# Mutational analysis of a nanobody directed at dihydrofolate reductase

The nanobody covered a surface of helices and loops on dihydrofolate reductase from Betaproteobacteria, where hydrophobic side chains lay beside basic ones. All structures and changes in binding described here were predicted by computation, and none was measured.

Target sequence: MSENNVIGIDNSLPWHLSGDLKRFKAITTGHQIVMGRKTYESIGKPLPNRVNFVLTRNSDLKIDGVHVISSLNDISDSDKKTFIIGGGEIYSQLIDSCDELLVTKIHREIHGDAFFPMIDASVWSLVDQSEKLNENDIEFSYLTYRKI

Starting nanobody: QVQLQESGGGLVQAGGSLRLSCAASGRTSSIYATGWFRQAPGKEREFVATIGSSGGNIYYTDSVKGRFTISRDNAKNTVYLQMNSLKPDDTAVYYCAALGNPLFAGDDDEYYAYWGQGTQVTVSS

In silico complex, binder last:
Amino acid sequence: MSENNVIGIDNSLPWHLSGDLKRFKAITTGHQIVMGRKTYESIGKPLPNRVNFVLTRNSDLKIDGVHVISSLNDISDSDKKTFIIGGGEIYSQLIDSCDELLVTKIHREIHGDAFFPMIDASVWSLVDQSEKLNENDIEFSYLTYRKI
Amino acid sequence: QVQLQESGGGLVQAGGSLRLSCAASGRTSSIYATGWFRQAPGKEREFVATIGSSGGNIYYTDSVKGRFTISRDNAKNTVYLQMNSLKPDDTAVYYCAALGNPLFAGDDDEYYAYWGQGTQVTVSS
Repeated sequence: MSENNVIGIDNSLPWHLSGDLKRFKAITTGHQIVMGRKTYESIGKPLPNRVNFVLTRNSDLKIDGVHVISSLNDISDSDKKTFIIGGGEIYSQLIDSCDELLVTKIHREIHGDAFFPMIDASVWSLVDQSEKLNENDIEFSYLTYRKI
Repeated sequence: QVQLQESGGGLVQAGGSLRLSCAASGRTSSIYATGWFRQAPGKEREFVATIGSSGGNIYYTDSVKGRFTISRDNAKNTVYLQMNSLKPDDTAVYYCAALGNPLFAGDDDEYYAYWGQGTQVTVSS
């Protein structure tokens, strides 16, 4: 039985938020990460010190250092947390299966091709919010949501 | 697949200048950003500078600001690091690295998928 399906760090972030990436690394190291094929291809390698899963309908795909799966059910029961790290299509597919949302909220409008799914307040409760942080003139906060 | 090849390293006296080059080949359209890291003997590899594939999104580590300039020539798929006012503390192997996913852009080397073999820069006092 999987106990922890955590959606990873959200949205397309400006290049210069290195503190957000350090937080991502600290949160996910030693755990499992799940991503779509397009996200894996853009990263270009498995992320070290984490168990890497690529979710795809192509059951013939094989990637060294990565477990290729067709469903979250293919991940064996584990004491480790599982982080869904994107992209947008994977978030939309899997958000209802998650226990927590770990969101980086950018306090200005960012234009991009991918969007995180709308967080339905009737399903998700904000349970933690960091202070407002500033890096490279970008104001942001870390939010934690949990299912009601 | 992307291959990166550095050139331009060498021995120079303190206060001098060098220009490093990083030529990219292969599927260069998959590169979002190219940067430089360096590793001095007995130290961990550290971030130096990075530039986006469009020529913007330029960032430097604090110790090189004002002395180093990163630039690119997209027609040649080449990124340059102009190093001026060199100090003995700049002595290191300099590595070119490339990153394909904008969500992981930053100064952490674990997110860079493609690496050159390194070029030695030695600054004598």

Residues were numbered sequentially along each chain, without an antibody numbering scheme. CDR3 supplied most of the starting interface, with F104 and Y111 against target hydrophobic residues, D108 and E110 paired with target basic residues, and N101 hydrogen-bonded to target S42. Each variant was compared with its parent, the best design at that point.

## Y59→F

Y59→F was predicted to be a neutral mutation for binding. In CDR2, the tyrosine had packed against target H16, and phenylalanine kept that contact while also reaching target N136. The hydroxyl therefore seemed dispensable, but with no clear gain the parent was kept.

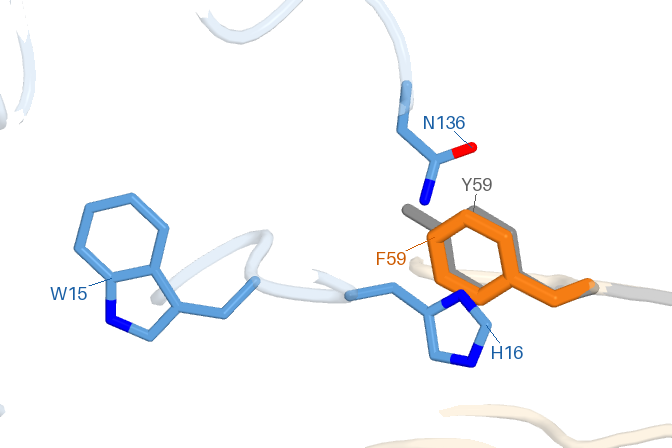
Y59→F beside target W15, H16 and N136, with the old side chain in gray, the new one in orange and target residues in blue. Only one of the repeated predictions is pictured each time, with dashes for its possible hydrogen bonds; the text counts only contacts that most of the models share.

## G106→P

G106→P appeared detrimental to predicted binding. This CDR3 glycine only grazed target L21, and the proline variant could not be placed reliably on the target. The loop may have needed a backbone conformation, or a tight clearance, that glycine allows.

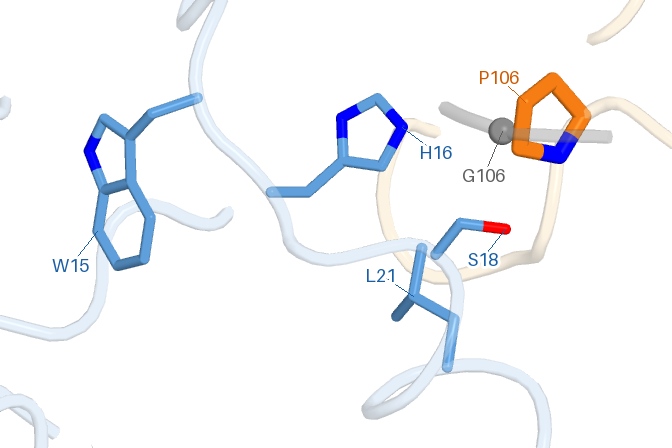
G106→P with target W15, H16, S18 and L21.

## L99→Q

For L99→Q, the prediction was reduced binding. The leucine, near the start of CDR3, had no persistent target contact, yet the variant gave no dependable pose. The contacts did not explain this, although a polar side chain might have weakened the loop's internal packing.

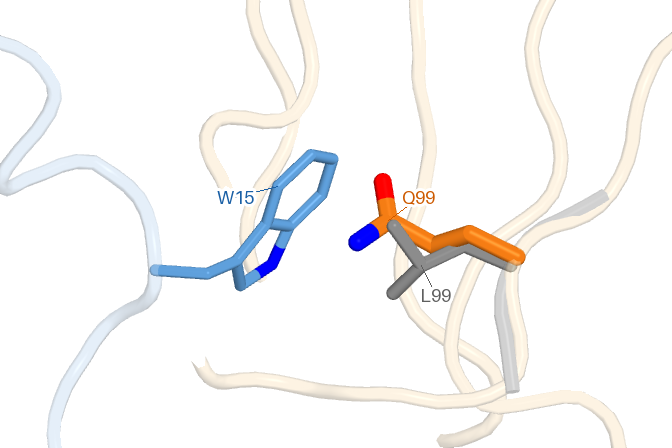
L99→Q with target W15.

## G52→I

Carrying G52→I, the nanobody was predicted to bind better than its parent. The CDR2 glycine had made no stable contact, and isoleucine only brushed target P14 and W15. Around it, however, binder Y32 gained a hydrogen bond to the target P14 backbone, framework F47 packed on target W15, and the binder L103 backbone bonded to target H16, while binder Y59 left H16. The added bulk probably helped indirectly, by reseating the nanobody against this target loop. The variant became the parent.

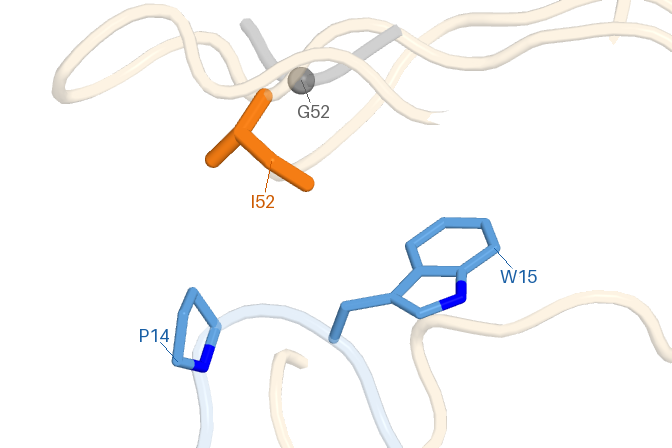
G52→I with target P14 and W15.

## L103→F

L103→F amounted to a downgrade in predicted binding. Both CDR3 residues made the backbone hydrogen bond to target H16, but the ring exchanged leucine's packing on target F115 for target I9, N11 and T39. Binder F104 also gained target I9 and L47. The partly polar surroundings may have suited the ring poorly, and the extra contacts brought no net benefit.

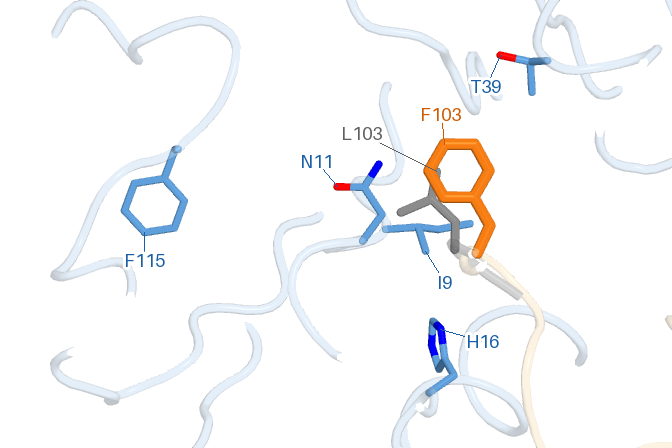
L103→F with target I9, N11, H16, T39 and F115.

## D109→N

D109→N appeared harmful to modelled binding. Aspartate and asparagine alike made only glancing contact with target K45. Elsewhere, binder F104 gained target L47, but binder N101 lost its backbone-to-backbone hydrogen bond with target S42, and binder L103 left target F115. The cost in this parent may thus have come from a small shift of CDR3.

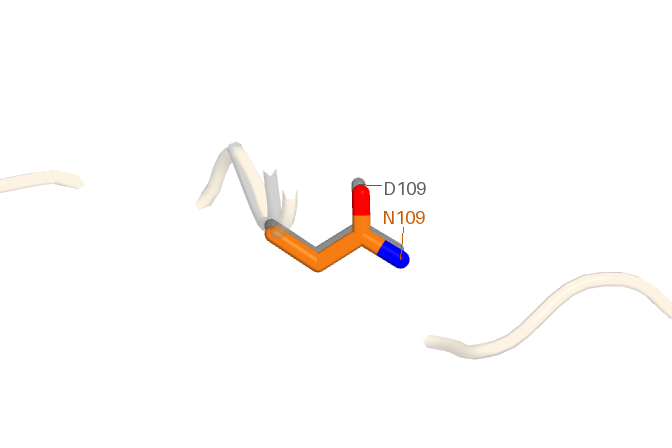
D109→N, with no target residue near enough to be drawn.

## Y111→F

The prediction for Y111→F was enhanced binding. Before and after the mutation, this CDR3 ring packed on target L21, F24 and L47, so the contacts alone did not account for the gain. Removing the hydroxyl plausibly avoided the cost of burying a polar group among hydrophobic residues. The mutation was carried forward alongside I52.

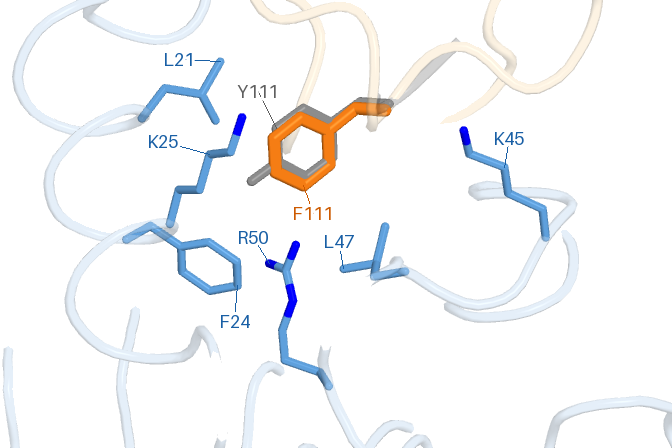
Y111→F with target L21, F24, K25, K45, L47 and R50.

## P102→A

With P102→A, the nanobody was expected to bind worse than its parent. Proline had lightly touched target L13, and alanine was similarly marginal at target H16. Binder Y32 gained packing on target P14, but binder N101 lost both its backbone bond to target S42 and its packing on target I43. The rigid proline probably held its CDR3 neighbour in position.

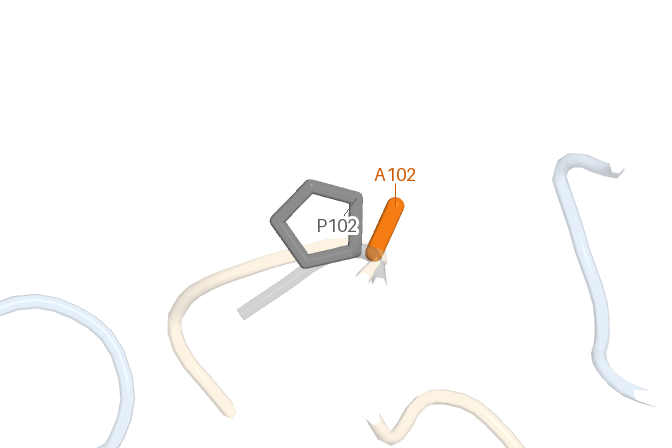
P102→A, with no target residue within drawing range.

## Y112→S

Y112→S represented a large downgrade in predicted binding. This CDR3 tyrosine had bonded to target K45 through its backbone, which serine could in principle also do, yet no convincing complex emerged. The aromatic ring may have supported the loop conformation that presented that backbone.

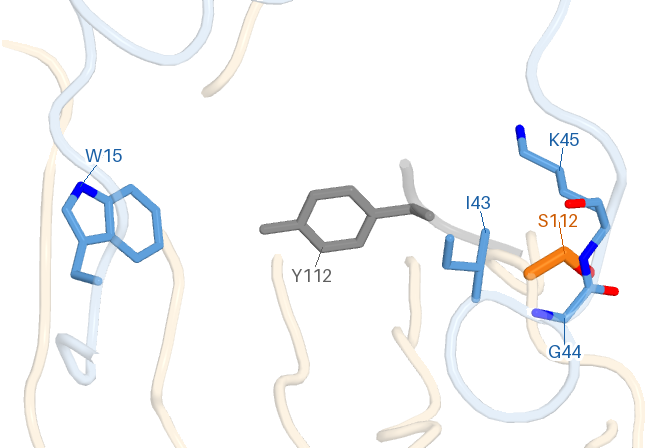
Y112→S, laid onto the parent's pose, with target W15, I43, G44 and K45.

## G106→E

G106→E appeared strongly detrimental to computed binding. Glycine lay at the edge of target W15 and L21, and the glutamate variant had no reliable placement. Since chemically unlike proline had also scored below its parent, a need for glycine's small size or backbone freedom was a likelier explanation than charge alone.

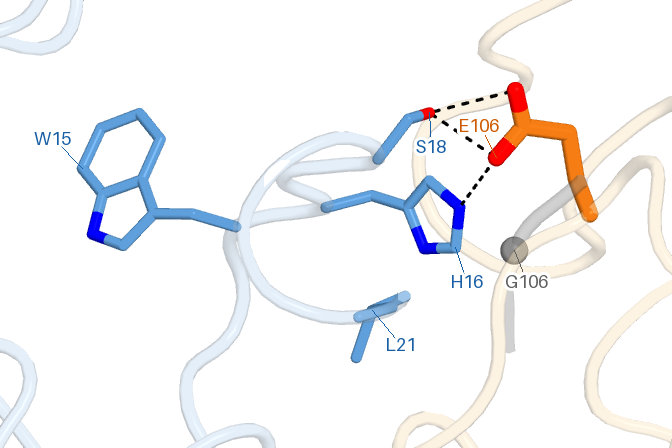
G106→E with target W15, H16, S18 and L21.

## F104→I

For F104→I, the prediction was sharply reduced binding. The CDR3 phenylalanine had rested on target F24 and I43, and with isoleucine the pose became uncertain. Hydrophobicity alone seemed insufficient, perhaps because a shorter, β-branched side chain could not reproduce the reach and flat face of the ring.

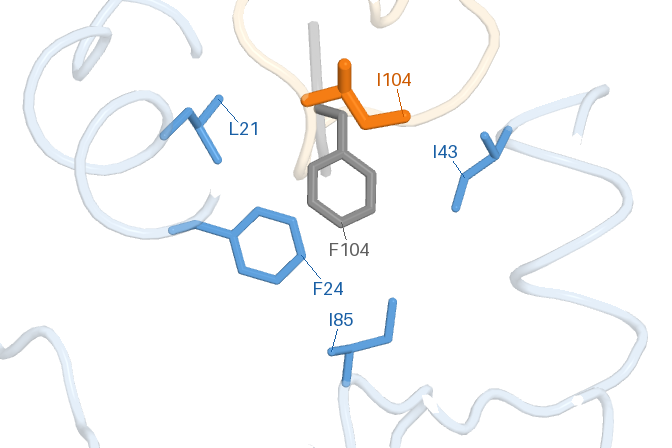
F104→I with target L21, F24, I43 and I85.

## E110→I

Carrying E110→I, the nanobody was predicted to bind less well than its parent. Isoleucine preserved this CDR3 position's packing on target K25 and P48 and its backbone bond to target K45, but could not form the salt bridges to K25 and R50. New packing by binder F104 on target I9 and binder D108 on target K25 evidently did not compensate, which pointed to the value of the negative charge.

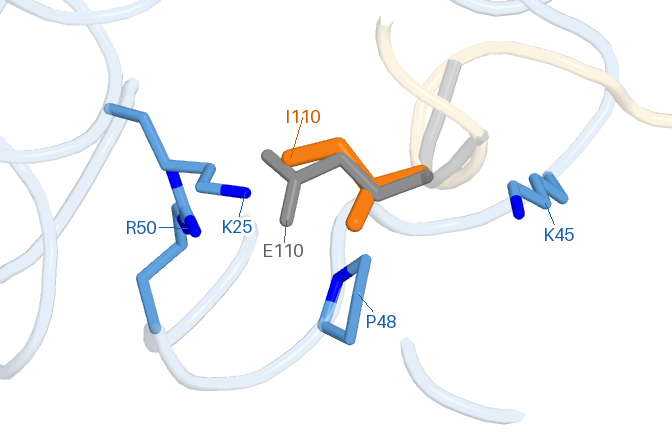
E110→I with target K25, K45, P48 and R50.

## D107→Y

D107→Y was a downgrade for predicted binding. The CDR3 aspartate had hydrogen-bonded to target S18, whereas tyrosine merely packed against it. A small polar partner seemed to suit that serine better than a bulky ring.

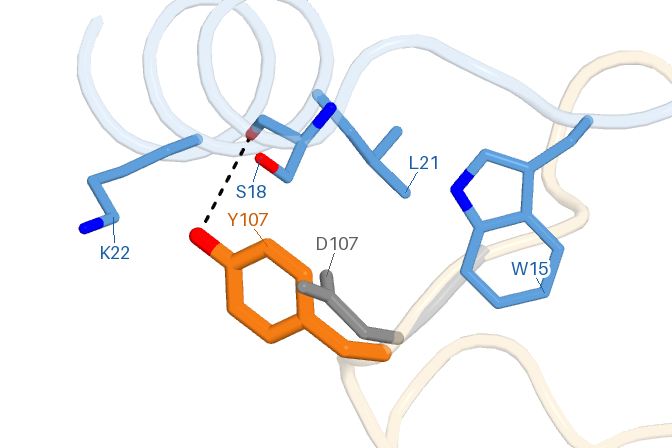
D107→Y with target W15, S18, L21 and K22.

## L103→F in the F111 parent

L103→F appeared beneficial to predicted binding in this background. In place of leucine's packing on target F115 and backbone bond to target H16, phenylalanine lay against target I9, D20, L21 and F24. Binder F111 shifted from target F24 to K25, binder F104 gained target L47, and binder Y32 packed on target P14, while binder D107 lost its bond to target S18.

This parent differed from the one in the earlier L103→F variant only by Y111→F, so the reversal suggested coupling between the positions. Phenylalanine at 111 may have let the new ring settle against target L21 and F24 instead of N11 and T39. The variant became the parent.

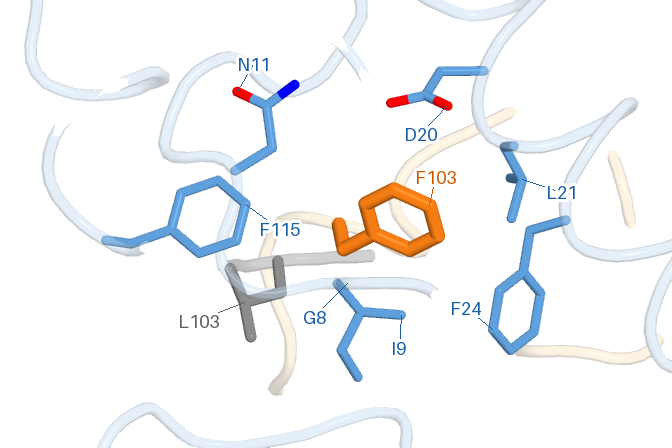
L103→F with target G8, I9, N11, D20, L21, F24 and F115.

## D109→N in the F103/F111 parent

Here the prediction for D109→N was essentially unchanged binding. Either residue again only skimmed target K45, and binder Y32 lost its packing on target P14. The backbone bond between binder N101 and target S42 survived this time, which might explain the absence of the earlier penalty. Aspartate was retained.

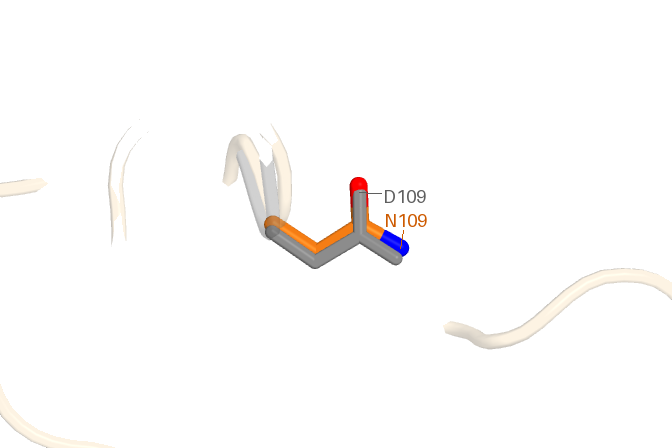
D109→N, with no target residue close enough to be shown.

## The resulting design and the preferences of the target

The best design combined G52→I, Y111→F and L103→F. It was predicted to bind far better than the starting nanobody, and its interface was modelled with confidence.

Final nanobody: QVQLQESGGGLVQAGGSLRLSCAASGRTSSIYATGWFRQAPGKEREFVATIISSGGNIYYTDSVKGRFTISRDNAKNTVYLQMNSLKPDDTAVYYCAALGNPFFAGDDDEFYAYWGQGTQVTVSS

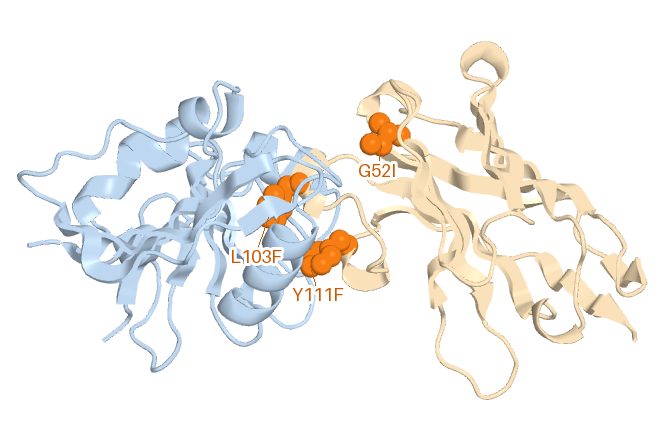
The whole final complex, with the target in pale blue, the nanobody in pale orange and the side chains that differ from the start as orange spheres.

The predictions favored a cluster of phenylalanines at binder positions 103, 104 and 111, covering the hydrophobic surface formed by target I9, L21, F24, I43 and L47. Phenylalanine was strongly preferred to isoleucine at 104, was preferred to tyrosine at 111, and helped at 103 only once F111 was present. Beside this cluster, the models favored an acid at binder 110 to pair with target K25 and R50, with binder D108 also bridging to K25.

Binder N101 anchored the loop at target S42, and the backbones of binder E110 and Y112 did so at target K45. Isoleucine was favored over glycine at binder 52, near the target P14–W15 loop, which binder Y32, F47, T50, Y59 and P102 covered in the final model.

The predictions argued against replacing binder G106, shrinking Y112, making L99 polar or exchanging P102 for alanine, probably because these residues shaped CDR3 despite little side-chain contact with the target. They also disfavored a bulky ring at binder 107, and gave no reason to remove the charge of D109 or the hydroxyl of Y59.